# A nanobody against holo-[acyl-carrier-protein] synthase

The target is holo-[acyl-carrier-protein] synthase from Alphaproteobacteria.

Target sequence: MIIGIGTDMTVTARIEASCQRLGNRFLDRIFTSAEQSESITRGSRRMDFLASRFAAKEAVWKAINADRQAVIALNEIEILPDPSGAPKVTLYGSALNVARAKGLKNWQIDISLSDESGLALAFVVFSAP

Starting nanobody, numbered sequentially along the chain: EVQLQASGGGLVQPGGSLRLSCAASGITFSIGMMSWYRQAPGKQREVVATILSVGITIYQDSVEGRFTISRDMAKNTVYLQMNSLKPEDTAVYFCNAEVDTLRLIEYWGQGTQVTVSS

Computed backbone of the complex, before any changes:
């Protein structure tokens, strides 16, 4: 059963500007240490990676928190590649608690990411059996 | 047309407080993020505080713990509460809004002068 869906688009240049202006304060508030480490391995694609994860986090937030009742930090939503390279969502803290409350113990988040022409897109399905 | 109007500046002694306001008109509820910037004489304009669309706040190191950014969604207004003001906070303060989603348009308010002087 689909409980929620979310989508988001983010302009890569805006994320880059935020990183330049706010530095580690922005990075630490939005991205987990693992996401930040992974971004560094992307070289010239670092900002594309971060923008992709920002869009993904916003999409996940919308999918699990459509009623806007919970306070959820974006660094509680982690998106990293699994061994196949596909994006895998892991939830922590308040984000995890919301997913458990709405999706019971067998909740699932599926995500699709794309980036083109300086835009990052994310689509999210939040479901449970 | 989108317009941002900043107000609330003034002269205050060290340790004092001011509250800046930035009222937005012509903007839909879908504003992506709003920020306060400042520019001191002879310096580059710098970001002071930012509030993201989901309510997350981010501060420059020199103001964290003293300044608070907030937003009243019903009034389309962003605020900067500045406590424990120091002479180095003296600057012209500007508000900035970024329209959410696919728009790449930034809007700037007129500056408001904050002077912290003994």
């Amino acid at each position: 059963m689909i409980i929620g869906i979310g989508t988001d688009m983010t302009v890569t240049a805006r994320i880059e500007a935020s990183c330049q202006r706010l530095g580690n304060r922005f990075l630490d508030r939005i991205f987990t240490s693992a996401e930040q480490s992974e971004s560094i391995t992307r070289g010239s694609r670092r900002m594309d990676f971060l923008a992709s994860r920002f869009a993904a986090k916003e999409a996940v937030w919308k999918a699990i928190n459509a009623d806007r009742q919970a306070v959820i930090a974006l660094n509680e939503i982690e998106i990293l590649p699994d061994p196949s390279g596909a994006p895998k969502v892991t939830l922590y803290g308040s984000a995890l608690n919301v997913a458990r409350a709405k999706g019971l113990k067998n909740w699932q988040i599926d995500i699709s990411l794309s980036d083109e022409s300086g835009l990052a897109l994310a689509f999210v399905v939040f479901s449970a059996p | 047309e989108v317009q941002l109007q900043a107000s609330g500046g003034g002269l205050v002694q060290p340790g004092g407080s001011l509250r800046l306001s930035c009222a937005a008109s012509g903007i839909t509820f879908s504003i992506g993020m709003m920020s306060w910037y400042r520019q001191a004489p002879g310096k580059q304009r710098e970001v002071v505080a930012t509030i993201l669309s989901v309510g997350i706040t981010i501060y420059q190191d020199s103001v964290e713990g003293r300044f608070t950014i907030s937003r009243d969604m019903a009034k389309n207004t962003v605020y900067l509460q500045m406590n424990s003001l120091k002479p180095e906070d003296t600057a012209v303060y500007f508000c900035n809004a970024e329209v959410d989603t696919l728009r790449l348009i930034e809007y700037w308010g007129q500056g408001t002068q904050v002077t912290v002087s003994s």

Every structure and effect described here comes from a model's prediction of the interface, not from measurement.

## The loops around target R14, M9 and L74

Round 1 tries G32->D + I56->V. Binder G32, in CDR1, has no consistent partner, while I56, in CDR2, rests on target A73 and L74. What happens to predicted affinity?

It rises, and this variant becomes the incumbent, the design on which the next substitutions are made. D32 packs against target R14 and forms a salt bridge with it, while the shorter V56 keeps only L74. The new charge pair is the likeliest cause, though neither substitution is tested alone.

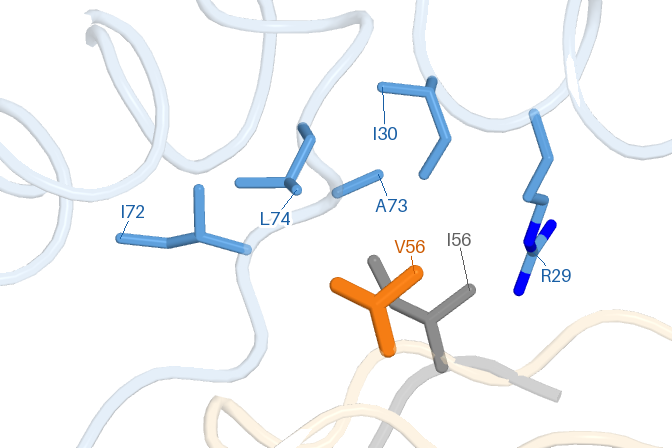
I56->V near target A73 and L74, with the old side chain in gray, the new one in orange and target residues in blue. The close-ups each come from a single predicted structure, whose polar contacts are dashed; the text goes by what most predictions agree on, which may be fewer bonds.

Binder T101, in CDR3, only grazes target M9, T10, V11 and R14. How does T101->E fare in round 2?

Predicted binding is weaker, so threonine stays. The variant cannot be placed reliably on the target, leaving no contacts to explain the result. A nearby arginine is evidently no guarantee that an added acid will help.

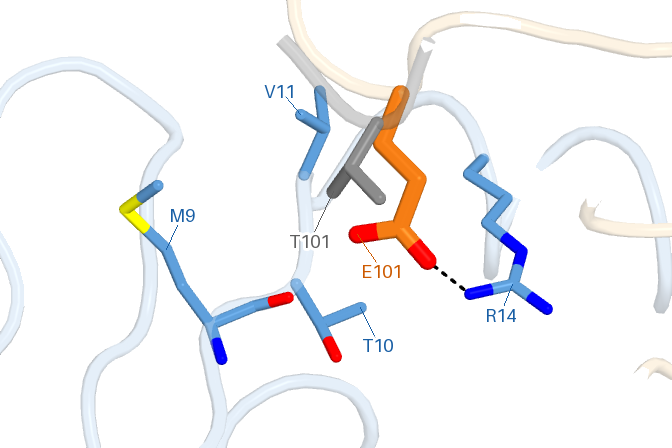
T101->E beside target M9, T10, V11 and R14.

Next door, binder D100 makes only glancing contact with target R14. What does reversing its charge with D100->K do in round 3?

Predicted affinity is higher, and K100 is carried forward. The lysine forms a salt bridge with target D8 and a hydrogen bond to the backbone of M9, so its length and charge appear to suit this strand. Elsewhere, binder V56 gains target R29, binder L104 gains target A13, and binder D32 comes near the like charge of target E58.

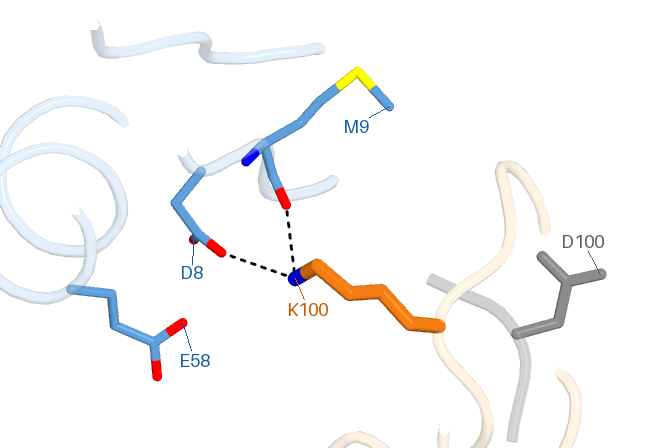
D100->K with target D8, M9 and E58.

Round 4 makes V54->T + K100->S. Binder V54, in CDR2, lies against target W61 and L74, and K100 holds target D8 and M9. How does the pair compare with the incumbent?

Predicted binding is essentially unchanged, and the incumbent stays. T54 keeps only W61, S100 has no lasting contact, and binder D32 is no longer near target E58. The effects may offset each other, or round 3 may owe as much to removing aspartate as to adding lysine.

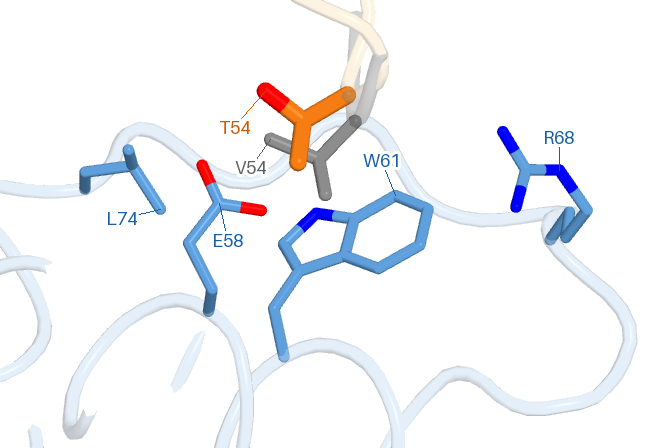
V54->T among target E58, W61, R68 and L74.

## CDR2 along the target helix at R25 and R29

Binder I58 nestles among target L22, R25, F26 and R29, and Y59 makes a backbone hydrogen bond to R25. What follows from I58->S + Y59->K in round 5?

The variant is a far poorer predicted binder and is dropped. No dependable bound arrangement emerges. Serine probably cannot fill the isoleucine's nonpolar niche, and lysine would bring positive charge toward target arginines, but the two effects cannot be separated.

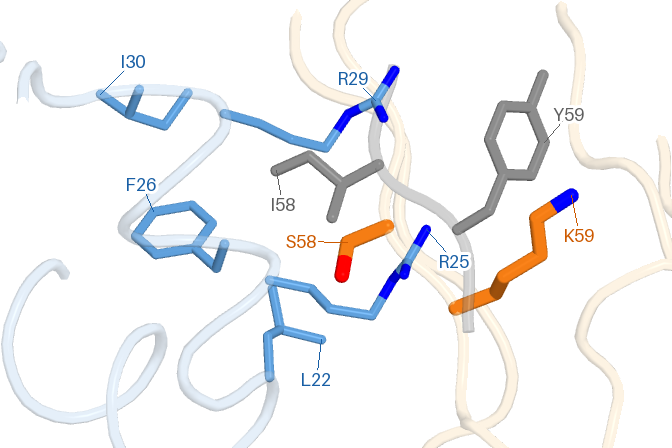
I58->S + Y59->K facing target L22, R25, F26 and R29.

Binder T57 hydrogen-bonds to target R29 through its backbone. Does changing the side chain with T57->Y matter in round 6?

Yes: predicted affinity falls steeply, and T57 is retained. The backbone bond survives, binder S53 gains a hydrogen bond to target E58, and binder D32 leaves that acid's vicinity, while binder V56 loses target R29. The bulky ring may shift the loop, though these changes do not explain so large a drop.

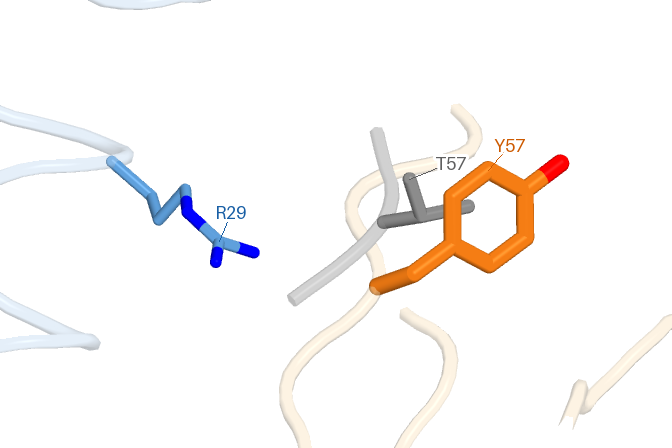
T57->Y next to target R29.

## The face opposite target R14 and R21

Round 7 introduces two acids with M33->E + L104->D. Binder M33 leans on target R14, and L104 on both A13 and R14. How does predicted binding respond?

It is much weaker, and neither substitution is kept. The nanobody's position on the target becomes uncertain. A plausible reading is that this patch needs nonpolar cover for the alanine and the arginine's hydrocarbon stem, which carboxylates supply poorly.

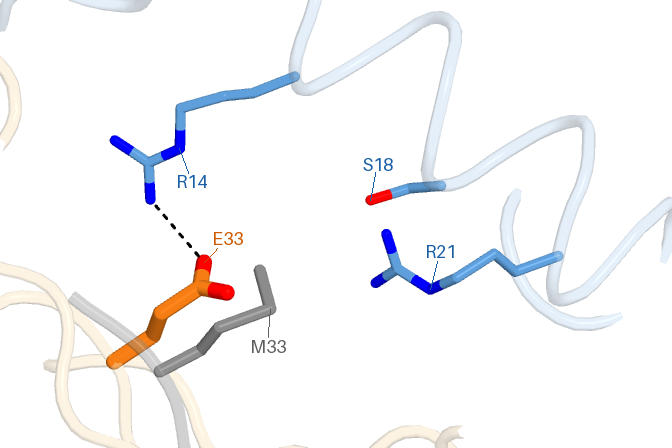
M33->E near target R14, S18 and R21.

Binder E98, in CDR3, pairs with target R14 in the starting design but forms a salt bridge with target R21 in the incumbent. What comes of neutralizing it with E98->Q in round 8?

Predicted affinity rises sharply, and Q98 joins the incumbent. The glutamine settles against target R14, binder V54 adds contact with target E58, and binder K100 approaches the like charge of R14. Perhaps a neutral amide costs less to bury here, especially as binder E106 already offers R21 a countercharge.

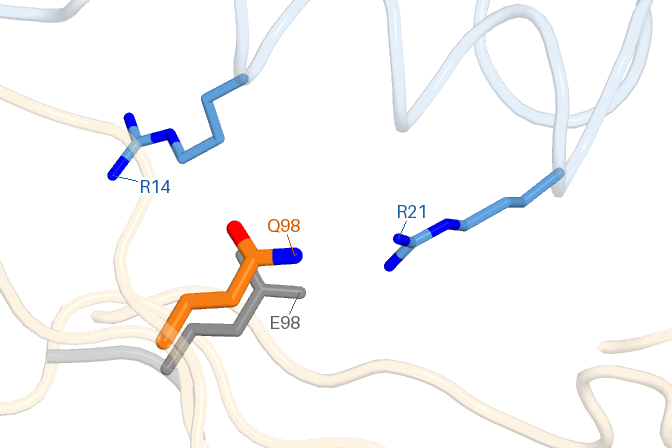
E98->Q with target R14 and R21.

Round 9 tests M33->A + E106->Q. Binder M33 covers part of target R14, while E106 forms a salt bridge with target R21. Where does predicted affinity go?

It ends up far lower, so the incumbent stands. A33 no longer reaches the target, and Q106 merely brushes R21. Binder V47 picks up R21, but binder V56 and L104 lose target R29 and A13, respectively. Lost packing, the lost salt bridge or both could be responsible.

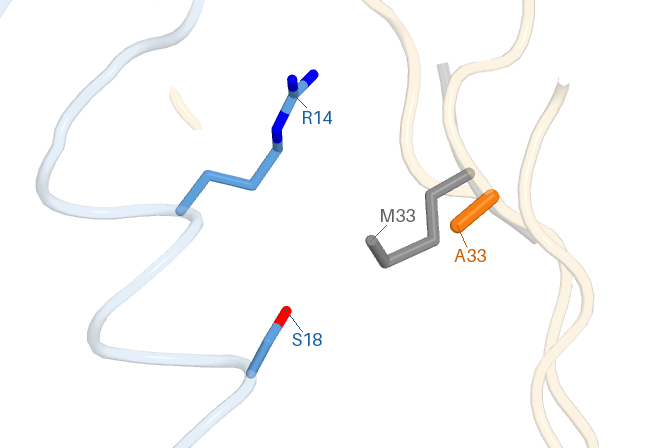
M33->A beside target R14 and S18.

In round 10, E106->P alone replaces the binder glutamate that pairs with target R21. What is the effect?

This is a much poorer predicted binder, and E106 remains. Proline makes no stable contact. Binder K100 moves away from target R14, while binder R71 comes near the like charge of target R68. The result fits an important salt bridge at position 106, although proline may also distort the backbone.

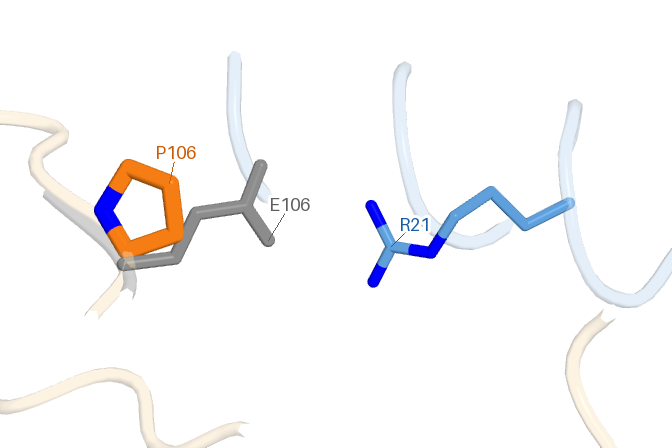
E106->P opposite target R21.

Round 11 combines D32->N + L52->G + E106->R. Binder D32 pairs with target R14 while sitting near target E58, binder L52 touches target F54, and binder E106 pairs with target R21. How does the combination do?

Predicted binding is far weaker, and all three are discarded. The model finds no trustworthy placement. Removing two acids that face arginines, adding a positive charge and deleting a hydrophobic side chain could each contribute.

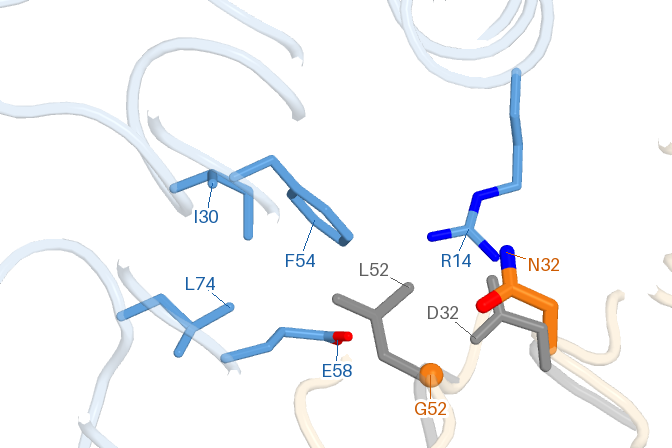
D32->N + L52->G, overlaid on the incumbent's pose, with target R14, F54 and E58.

Round 12 makes D32->S + L104->I + E106->R. It alters the same two binder acids, partners of target R14 and R21, along with the leucine over target A13 and R14. What happens this time?

Predicted affinity again falls a long way, leaving the incumbent in place. The complex is too uncertain to yield contacts. Since binder L52 is intact here, suspicion falls on the charge changes shared with round 11, though isoleucine at 104 may also hurt.

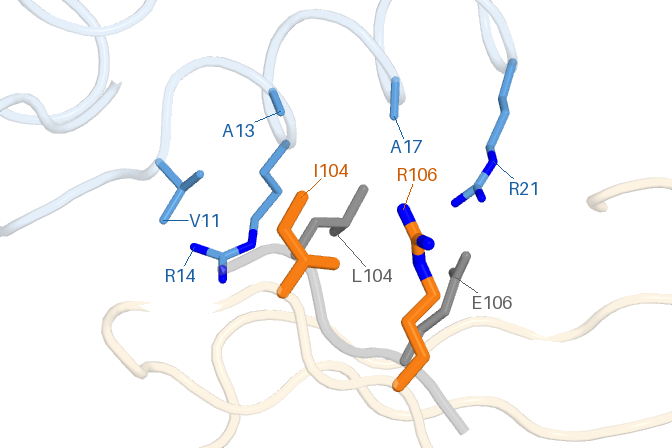
L104->I + E106->R along target A13, R14, A17 and R21.

## CDR2 at target F54 and W61, and CDR3 at target R14

Binder L52 sits against the ring of target F54. What does a larger hydrophobic side chain, L52->W, bring in round 13?

The tryptophan variant is a poorer predicted binder, so leucine stays. W52 reaches target L22 and F26 as well as F54, but binder V54 loses target L74. The large ring may wedge the neighboring part of the loop away, so touching more residues need not mean fitting better.

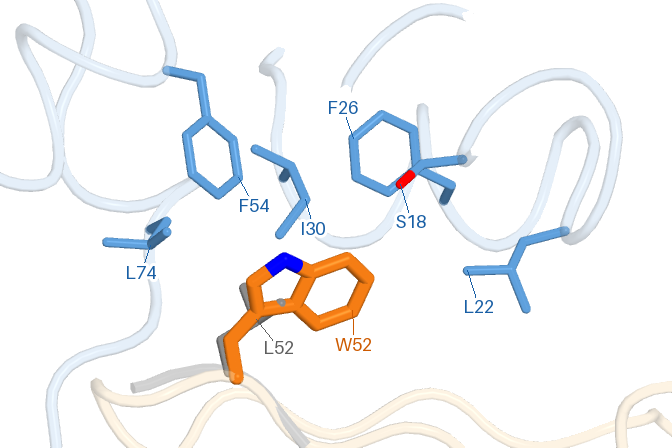
L52->W among target L22, F26, F54 and L74.

Round 14 tries F29->R + V54->T + T101->S. Binder F29 has no regular target partner, binder V54 touches target E58, W61 and L74, and binder T101 skims target V11. How does predicted binding change?

It is stronger, and all three substitutions enter the incumbent. Binder R29 also lacks a partner, T54 keeps only target W61, and S101 lightly touches target M9, V11 and R14. Binder V47 gains target R21, and binder D32 is no longer close to target E58. Easing that repulsion may help, but it also eases in round 4 without a net gain, and no single substitution can take the credit.

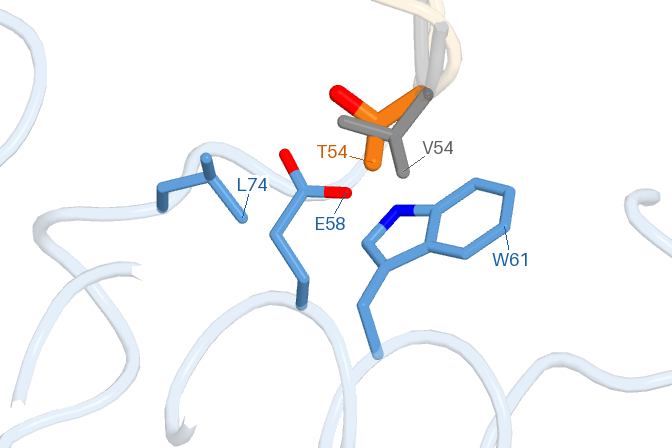
V54->T with target E58, W61 and L74.

Binder Y59 makes a backbone hydrogen bond to target R25, and L104 lies over target A13 and R14. What do the conservative substitutions Y59->F + L104->I do in round 15?

Predicted affinity is much lower, and the pair is rejected. I104 keeps the same partners, but F59 loses the hydrogen bond and hardly meets R25. Binder E64 replaces D61 in packing against that arginine, binder V56 loses target R29, and binder K100 draws away from target R14. A shift along the target helix may be the cause, though isoleucine's different branching cannot be cleared.

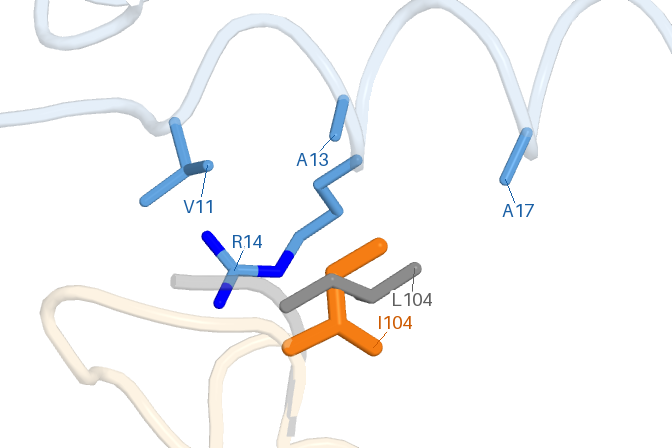
L104->I near target V11, A13, R14 and A17.

Binder V99 engages target R14 through a backbone hydrogen bond. How does V99->S turn out in round 16?

Predicted affinity falls, and valine is kept. S99 has no persistent contact with the target. Serine has the same backbone atoms, so the valine side chain probably helps hold CDR3 in a shape that presents them to R14.

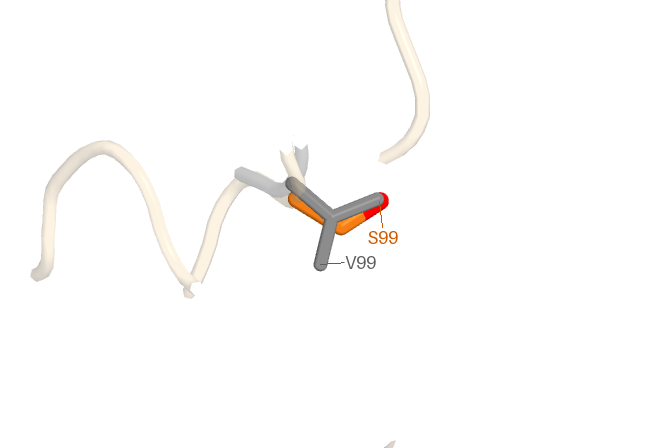
V99->S, with no target residue close enough to be drawn.

Round 17 returns to binder L52, the partner of target F54. What results from L52->P?

Predicted binding is far weaker, and the incumbent is unchanged. P52 loses hold of the target, binder S53 gains a backbone hydrogen bond to target R68, and binder K100 moves away from target R14. Proline probably both removes useful hydrophobic contact and bends CDR2.

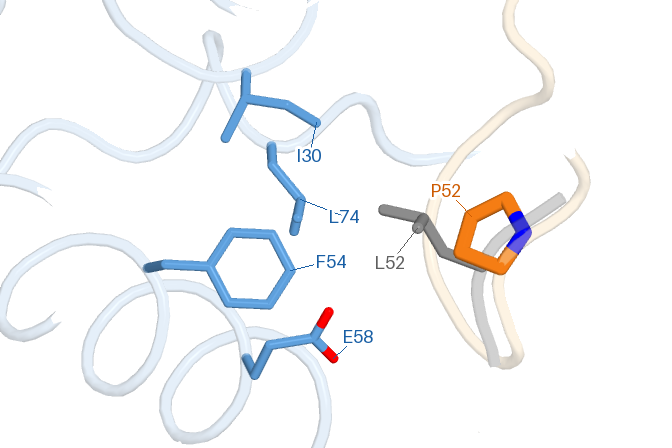
L52->P near target I30, F54, E58 and L74.

## The whole interface

The best design is the incumbent from round 14, a far better predicted binder than the start, with a confidently modelled interface. It carries F29->R + G32->D + V54->T + I56->V + E98->Q + D100->K + T101->S.

Final sequence: EVQLQASGGGLVQPGGSLRLSCAASGITRSIDMMSWYRQAPGKQREVVATILSTGVTIYQDSVEGRFTISRDMAKNTVYLQMNSLKPEDTAVYFCNAQVKSLRLIEYWGQGTQVTVSS

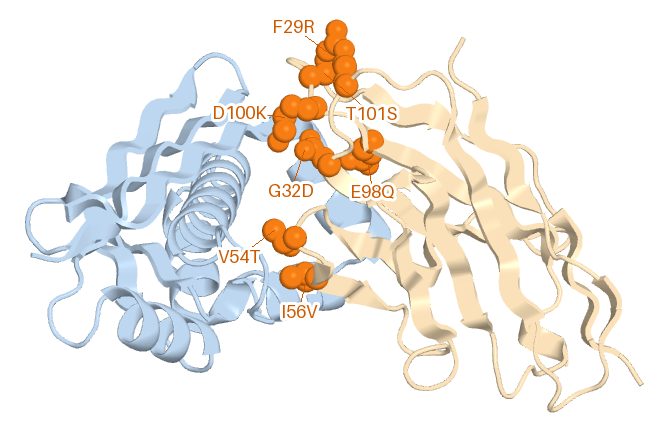
The final complex, with the target in pale blue, the binder in pale orange and side chains that differ from the start as orange spheres.

Around target R14, the predictions favor a mixed setting: an acid at binder position 32, nonpolar cover from M33 and L104, a neutral glutamine at 98, and valine at 99 to support a backbone hydrogen bond. At target R21 they favor an acid at binder 106, alongside framework residues Y37 and V47. At the target strand, binder L102 rests on M9 and a lysine at 100 reaches D8, although that salt bridge may be dispensable.

In CDR2, the predictions favor moderately sized side chains: leucine at 52 against target F54, isoleucine at 58 among target L22, R25, F26, R29 and I30, and threonine at 57. Binder T57 and Y59 supply backbone hydrogen bonds to target R29 and R25, while T54 and V56 are accommodated against target W61 and L74.

The predictions argue against acids at binder positions 98, 100 and 101, large rings at 52 and 57, serine at 99, and proline at 52 or 106. On the less direct evidence of combined substitutions, they also discourage arginine at 106, replacing Y59, and small or charged residues at 33, 58 and 104. For this arginine-rich surface, they favor a few well-placed acids surrounded by close-fitting neutral side chains.